# Reading an antibody interface with TreE

Target, TreE from Bacteroidota: MKLITLISKITDSVGLDQFYVEQKLDVESEALIIYMKESLDLDSEVYVFPIEETEDDLVFEKDGVKYVQFFPIEYVLDLIESDLDLKTGAYTDKEIAERLLEYRLNDA

Starting antibody Fv (heavy chain H:, light chain L:, each numbered sequentially): VH: QVQLQQSGPRLVRPSQTLSLTCAISGDSISNKTLSWNWIRQSPSRGLEWLGYTRYRSSWLNDYAVSVKSRITVNPDTSRNQFTLQLNSVTPEDTALYYCARLDYNGYLDYWGQGTLVTVSS VL: QSALTQPASVSGSPGQSITISCTGTSSDVERIGPVSWYQQHPDKAPKVLLYYGRIRASGVSSRFSGSKSGNTASLTISGLQAEDQADYHCSSSKGRGPPVFGGGTKLTVL

Modelled complex:
């Protein structure tokens, strides 16, 4: 899935729990980390891995595929709620994705 | 290479304002993924988070309920530093004060050297 | 109010393993958030050892390890050395809230 699609799924009132089930994610994990396949780009495929598997690696390789760390899911939700004012509907999912990517790219 | 250097007076009289500064080197106070925190330590209360400032689309602040009516944390982008002001101090505010950087993973990765502030007449 | 409980002190001999606990006060109602551990030597600022309960910060010895069971996080120091004598603090953030700290644990190496 793309980052825009991920944002749409995790910001729905029931979507986060459904997303965890669909992705077969361990809700008992200390953190669930979003990774982008190959490069940090809006068009990159996104995947979610538990911190116990990735050990906070910036570049994580699994089954010969390279993944680049984006952000923890909980941090993305915090940014959307507190900084991007999701509740007012001021921003589209694409605009939210673009701002999150800007934050990640400018962090380095 | 990130360093937090603290400065400010070590003796403050009751009812006065405690003012401390934390200068940042090797990083920018405007880094959107971070927050800049004040923490104090006393034998009776241990480590106590006081408040932070952080930059996103604007400057955002948050403060501990225990000091919220008396505290201000101010960023200074031109000097790459942030300050603590705690008004109307009492001897209960005597503590070792630290500034610290919070990473987006939720841990304090760089700390200032600490400033022991004594509030007495 | 701090919601994290640590033992006030622990002791061990060189070469032994010791464990320091950090327990949330609302174990049946609320889970503690991700836990960080800090080491503080006398007259020094705290230094992060672990975050996300078990991930070592850069340069931290593999003698330091972390785990979590229910509402209790644990720091284990194996192969105890004299320089491990220090205060140890746990910290947790619930949701998106500010960090809270445990009361601290003084480790004595005998």
């Amino acid at each position: 899935m793309k980052l825009i699609t991920l944002i749409s799924k995790i910001t729905d009132s029931v979507g986060l729990d459904q997303f965890y089930v669909e992705q077969k994610l361990d809700v008992e994990s200390e953190a669930l980390i979003i990774y982008m396949k190959e490069s940090l780009d809006l068009d990159s495929e996104v995947y979610v891995f538990p911190i116990e598997e990735t050990e906070d690696d910036l570049v994580f390789e699994k089954d010969g595929v390279k993944y680049v760390q984006f952000f923890p899911i909980e941090y993305v939700l915090d940014l959307i709620e507190s900084d991007l004012d999701l509740k007012t509907g001021a921003y589209t999912d694409k605009e939210i994705a673009e701002r999150l990517l800007e934050y990640r790219l400018n962090d380095a | 290479q990130v360093q937090l250097q603290q400065s400010g007076p070590r003796l403050v009289r009751p009812s006065q304002t405690l003012s401390l500064t934390c200068a940042i080197s090797g990083d920018s106070i405007s880094n959107k993924t971070l927050s800049w925190n004040w923490i104090r330590q006393s034998p009776s209360r241990g480590l106590e988070w006081l408040g932070y400032t952080r930059y996103r689309s604007s400057w955002l602040n948050d403060y501990a309920v225990s000091v919220k009516s008396r505290i201000t944390v101010n960023p200074d982008t031109s000097r790459n530093q942030f300050t603590l002001q705690l008004n109307s101090v009492t001897p209960e505010d005597t503590a070792l004060y630290y500034c610290a950087r919070l990473d987006y993973n939720g841990y304090l990765d760089y700390w200032g050297q600490g400033t022991l502030v004594t509030v007495s007449s | 109010q701090s919601a994290l409980t640590q033992p006030a002190s622990v002791s061990g001999s060189p070469g032994q393993s010791i464990t320091i606990s950090c327990t949330g006060t609302s174990s049946d109602v609320e889970r503690i958030g991700p836990v960080s551990w800090y080491q503080q030597h006398p007259d020094k600022a705290p230094k992060v050892l672990l975050y996300y309960g078990r991930i070592r910060a850069s340069g931290v010895s593999s003698r330091f390890s972390g785990s979590k069971s229910g509402n209790t996080a644990s720091l284990t120091i194996s192969g105890l050395q004299a320089e491990d004598q220090a205060d140890y603090h746990c910290s947790s953030s619930k949701g998106r809230g500010p960090p809270v700290f445990g009361g601290g644990t003084k480790l004595t190496v005998l």

All structures and binding outcomes here come from computation, and none has been measured.

## Around CDR-H3 and CDR-L2

Q: H:Y104 hydrogen-bonds to target Q69 and rests against F71, P72 and Y75, while H:L60 grazes target D83. How would you tag H:L60Y/H:Y104M against the starting parent sequence: better, worse or tie?

A: Worse, by a large predicted margin, with no reliable pose. Losing the aromatic ring and its hydroxyl is a plausible cause, though neither substitution is tested alone.

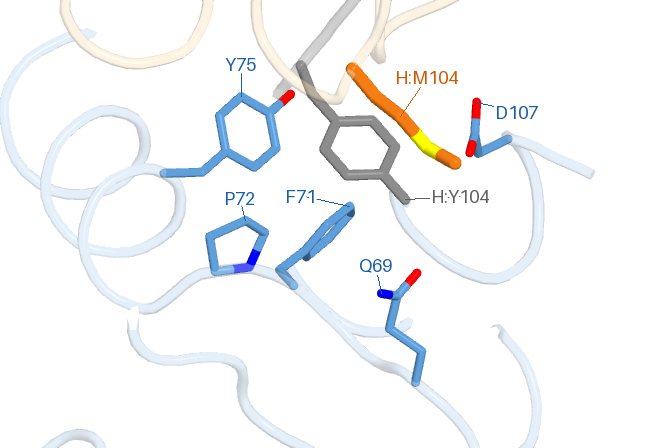
H:Y104M overlaid on the parent pose, with the old side chain gray, the new one orange and target Q69, F71, P72 and Y75 blue. Dashes in these pictures mark polar contacts in a single prediction; the text follows the consensus of the predictions, so the two can differ.

Q: L:R54 forms a salt bridge with target E55 and touches E52, and L:I55 lies against target I51 and E55. Does L:R54P/L:I55M reduce the binder's hold?

A: Yes, the predicted hold drops sharply, and no dependable pose emerges. Proline removes a positive charge beside acidic residues and may also distort the loop.

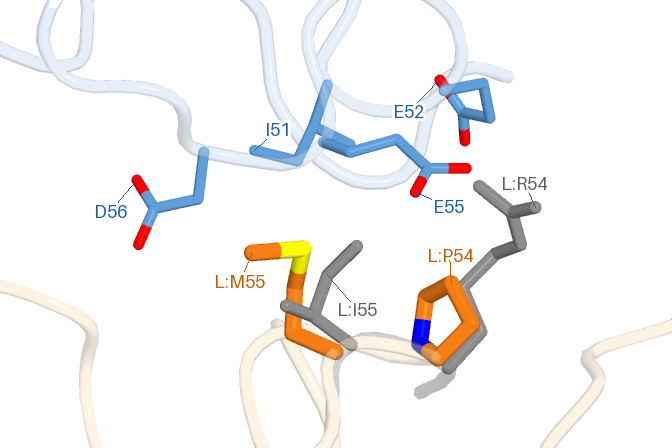
L:R54P/L:I55M overlaid on the parent pose, near target I51, E52 and E55.

Q: H:Y104R/H:N105S replaces the tyrosine lying on target F71, P72 and Y75 and an asparagine that brushes target D56 and P72. Is this design likely to be stickier?

A: No, it is predicted to be far less sticky and cannot be placed with confidence. Although TreE is acidic, this patch probably suits a ring better than a charge.

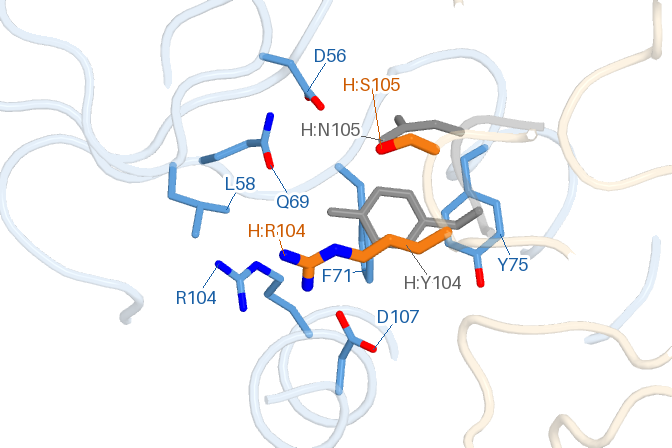
H:Y104R/H:N105S overlaid on the parent pose, near target D56, Q69, F71 and Y75.

## Around CDR-H1, CDR-H2 and CDR-L2

Q: H:R56 leans on target L79 and forms a salt bridge with D83. Does H:R56H compromise binding?

A: Yes, predicted binding is severely compromised, leaving no convincing pose. Histidine is shorter and mostly neutral, so it probably lacks the reach and charge that arginine supplies.

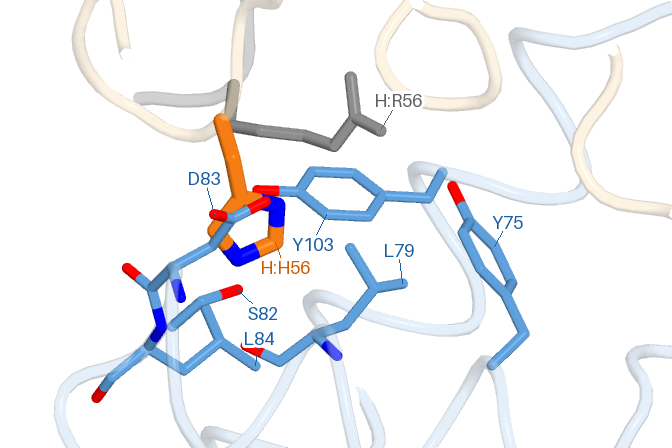
H:R56H overlaid on the parent pose, near target L79, S82 and D83.

Q: H:T33 hydrogen-bonds to target D107, which H:N31 grazes. H:N105 brushes target D56 and P72, and L:G95 has no stable contact. Is H:N31S/H:T33I/H:N105Q/L:G95F a downgrade from the parent sequence?

A: No, it is predicted to be a lateral move, and the parent stays. H:I33 meets target Y75 and D107, H:Q105 hydrogen-bonds to D56, and L:F95 lies on P72 and E74. These gains may be offset by losing the threonine's hydrogen bond and the contact between L:R54 and target E52.

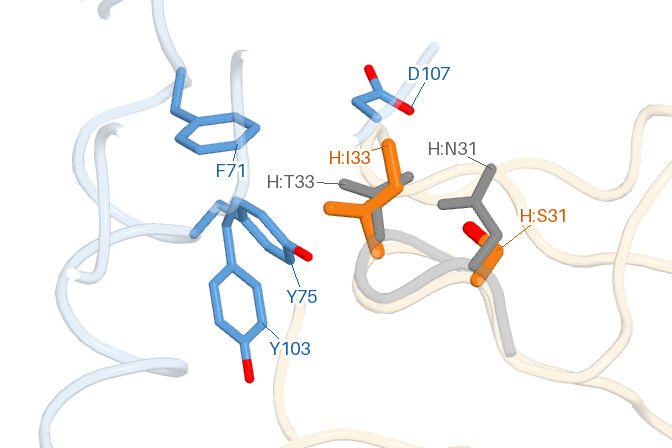
H:N31S/H:T33I with target F71, Y75, Y103 and D107.

Q: H:R54 pairs with target D78 and D83 and hydrogen-bonds to S82, while H:S57 skims D83 and Y103. L:Y51 hydrogen-bonds to target D56, and L:Y52 covers A31 and I51. Tell me if H:R54K/H:S57A/L:Y51V/L:Y52R compromises binding.

A: Yes, modelled binding suffers greatly, with no trustworthy pose. Both tyrosine rings are gone, and lysine may not reproduce arginine's spread of polar contacts.

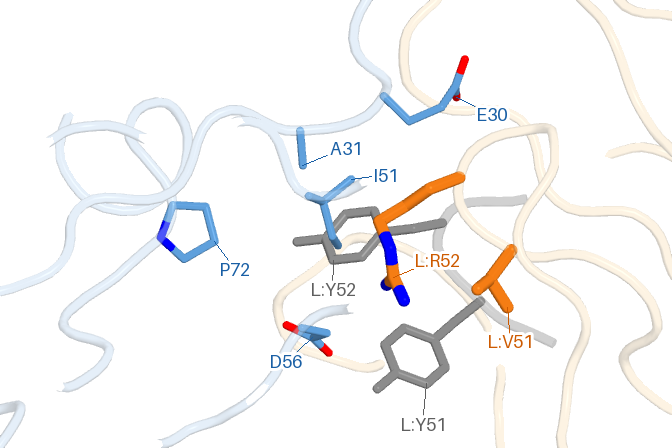
L:Y51V/L:Y52R with target A31, I51 and D56.

Q: H:L60R/L:Y51R/L:R54Y/L:I55G changes the leucine near target D83 and the light-chain residues engaging target I51, E52, E55 and D56. Is it better, worse or a tie?

A: Far worse in the prediction, with no settled pose. The new arginines apparently cannot make up for removing the existing salt bridge and the isoleucine's packing.

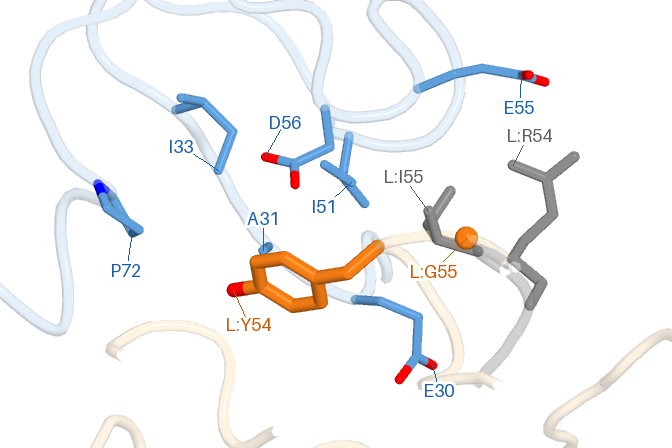
L:R54Y/L:I55G overlaid on the parent pose, near target I51, E55 and D56.

Q: H:T33 hydrogen-bonds to target D107, whereas L:G53 makes no lasting contact. Does H:T33I/L:G53S loosen the binder's hold?

A: No, the predicted hold becomes firmer, and this design becomes the parent sequence. H:I33 nestles among target F71, Y75, Y103 and D107, with a backbone hydrogen bond to Y75. L:S53 hydrogen-bonds to target E30, against which L:K68 now also packs, and H:N105 gains a hydrogen bond to target D56. Added packing, the new hydroxyl or both could be responsible.

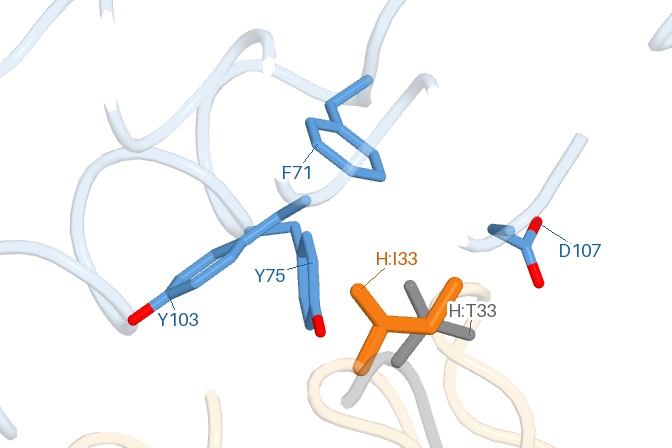
H:T33I with target F71, Y75, Y103 and D107.

Q: H:I33 now sits against the target's aromatic patch, H:N105 and L:Y51 hydrogen-bond to target D56, and L:I55 touches I51 and E55. Is H:I33M/H:N105I/L:Y51T/L:I55L likely to make the binder stickier?

A: No, it is expected to be much less sticky, and its pose is uncertain. Both hydrogen bonds to target D56 are probably lost, since isoleucine's side chain is nonpolar and threonine is much shorter than tyrosine.

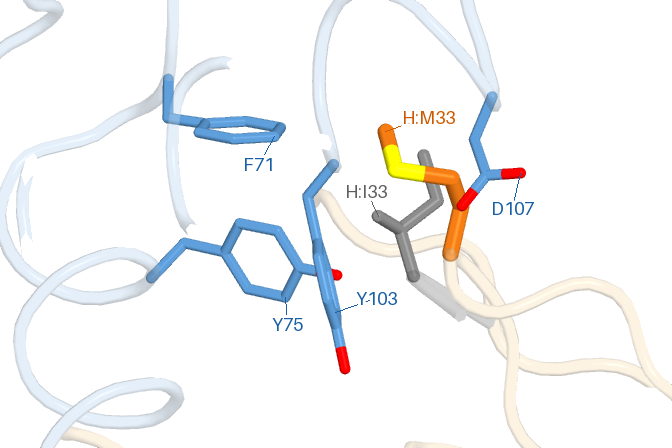
H:I33M with target F71, Y75, Y103 and D107.

## Around target E28 and E30

Q: H:N105 and L:S53 hydrogen-bond to target D56 and E30, respectively. L:P34 grazes E30, and H:G106 has no stable contact. Does H:N105Y/H:G106S/L:P34L/L:S53A make the binder stick better?

A: No, computed binding is far worse, without a reliable pose. Alanine lacks serine's hydroxyl, tyrosine may crowd target D56, and replacing glycine and proline could reshape their loops.

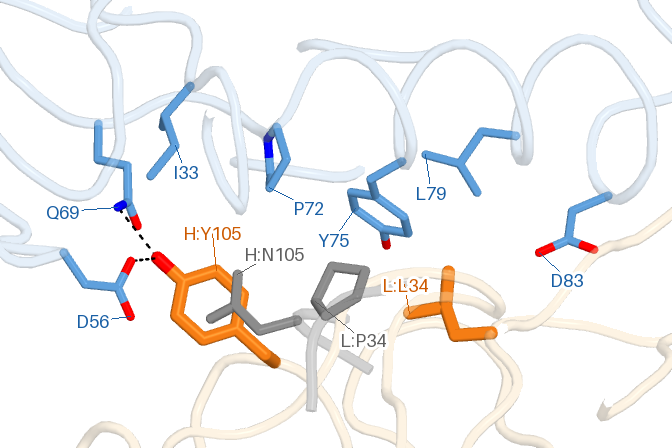
H:N105Y/L:P34L with target I33, D56, Q69 and P72.

Q: In the parent sequence, L:R31 forms a salt bridge with target E28. Should L:R31N be considered a downgrade?

A: Yes, a large predicted downgrade. L:N31 keeps no regular contact with the target. Because this substitution comes alone, it suggests that a long, positive side chain matters here.

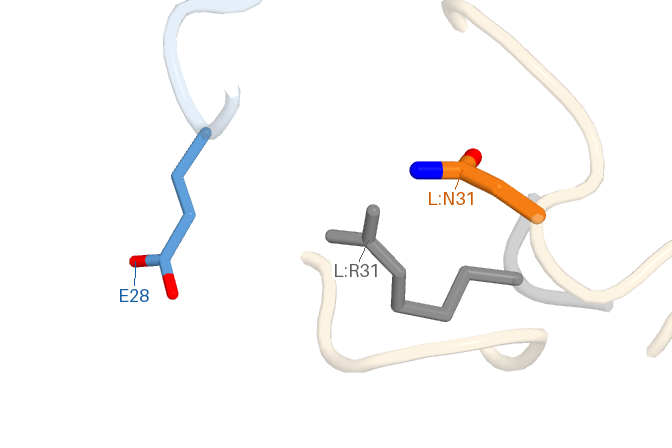
L:R31N with target E28.

Q: H:I33 contacts the target's aromatic patch, H:R56 rests on target L79, L:P34 skims E30, and L:Y52 covers A31 and I51. Does H:I33T/H:R56I/L:P34R/L:Y52W compromise binding?

A: Yes, predicted binding falls steeply, and no clear pose remains. Losing H:R56 is a reasonable suspect given the histidine result, although the bulkier light-chain residues may also clash.

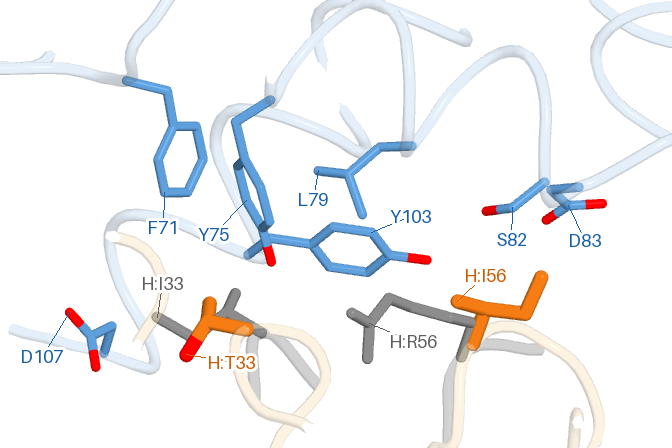
H:I33T/H:R56I overlaid on the parent pose, near target Y75, L79, D83 and D107.

Q: H:L34 lightly touches target Y75, and L:S53 hydrogen-bonds to target E30. Which tag fits H:L34R/L:S53D: better, worse or tie?

A: Worse, by a wide computed margin and with no credible pose. Aspartate probably repels target E30, and arginine may fit poorly in the leucine's place.

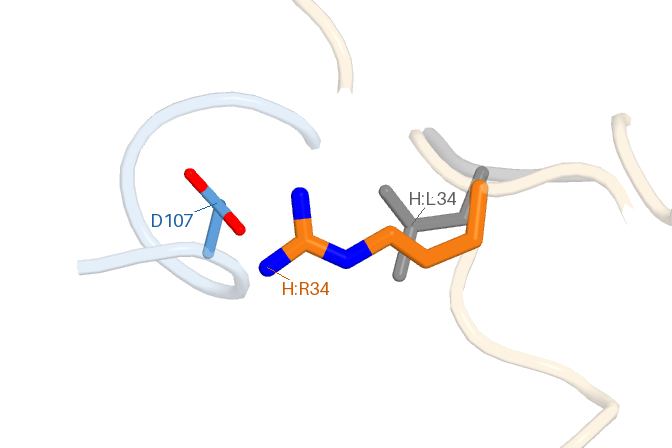
H:L34R overlaid on the parent pose, with target D107.

## The heavy-chain loops

Q: H:Y107 has no persistent contact with the target. Does H:Y107K reduce the binder's hold?

A: No, the modelled hold is firmer, and the substitution joins the parent sequence. The lysine makes no stable contact either, though H:S57 gains a backbone hydrogen bond to target D83. Direct contacts at the substituted position do not explain the gain; longer-range attraction to the acidic target might.

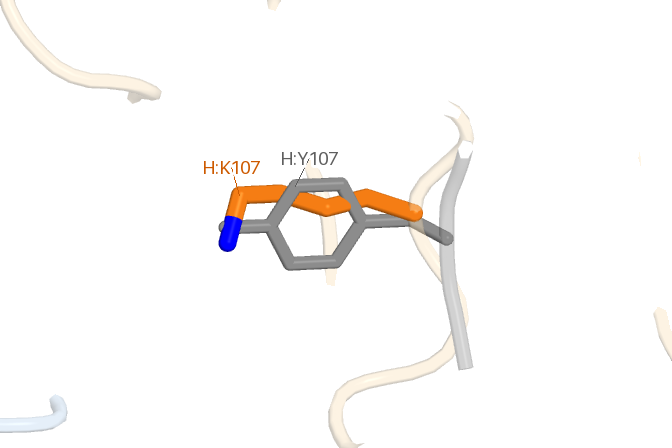
H:Y107K, with no target residue close enough to draw.

Q: H:I33 touches target F71, Y75, D107 and A108, with a backbone hydrogen bond to Y75. H:S35 has no stable contact, H:L60 brushes target S82, and H:N105 hydrogen-bonds to D56. Is H:I33T/H:S35G/H:L60I/H:N105Q likely to be stickier?

A: Yes, it is predicted to be stickier and is carried forward. H:T33 keeps the same neighbours without that backbone bond, H:G35 makes no lasting contact, and H:Q105 preserves the bond to target D56. H:I60 settles against target S82, and L:R54 regains target E52. This extra packing may help, but no single substitution can be credited.

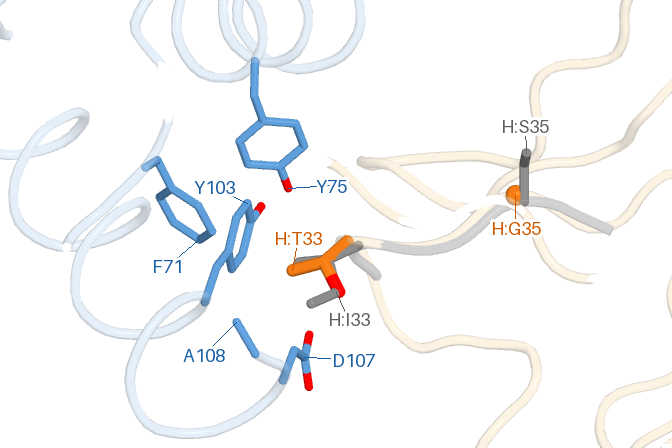
H:I33T/H:S35G with target F71, Y75, D107 and A108.

## The whole interface

That last design is the best overall and is predicted to bind far better than the start. It carries H:S35G/H:L60I/H:N105Q/H:Y107K/L:G53S, with H:T33 restored.

Final sequence: VH: QVQLQQSGPRLVRPSQTLSLTCAISGDSISNKTLGWNWIRQSPSRGLEWLGYTRYRSSWINDYAVSVKSRITVNPDTSRNQFTLQLNSVTPEDTALYYCARLDYQGKLDYWGQGTLVTVSS VL: QSALTQPASVSGSPGQSITISCTGTSSDVERIGPVSWYQQHPDKAPKVLLYYSRIRASGVSSRFSGSKSGNTASLTISGLQAEDQADYHCSSSKGRGPPVFGGGTKLTVL

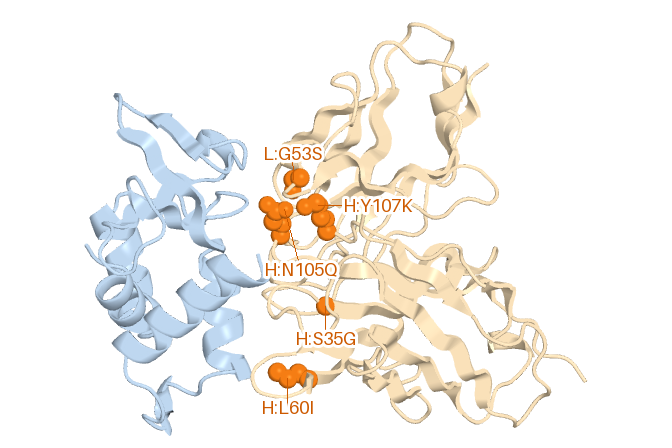
The final complex, with the target pale blue, the binder pale orange and side chains that differ from the start as orange spheres.

The predictions favor long, positive side chains facing TreE's acidic residues. Single substitutions support H:R56, beside target D78, L79 and D83, and L:R31, opposite target E28. In the final model, H:R54, L:R54, L:K68 and L:R96 add further salt bridges, and H:K107 is favored without a direct contact.

They also favor aromatic or branched side chains on the nonpolar patches: H:Y104 on target F71, P72 and Y75, and L:Y52 and L:I55 around target I51. Hydrogen-bond donors suit target D56 (L:Y51, plus asparagine or glutamine at H:105) and target E30 (L:S53), while H:33 accommodates threonine or isoleucine. These preferences are less certain because they rest on combined substitutions.

The predictions argue against shortening or neutralizing the contacting arginines, replacing the interface tyrosines, putting proline or glycine at L:54 and L:55 respectively, or placing an acid beside target E30. Extra positive charge is not favored when it costs an existing packing contact or hydrogen bond.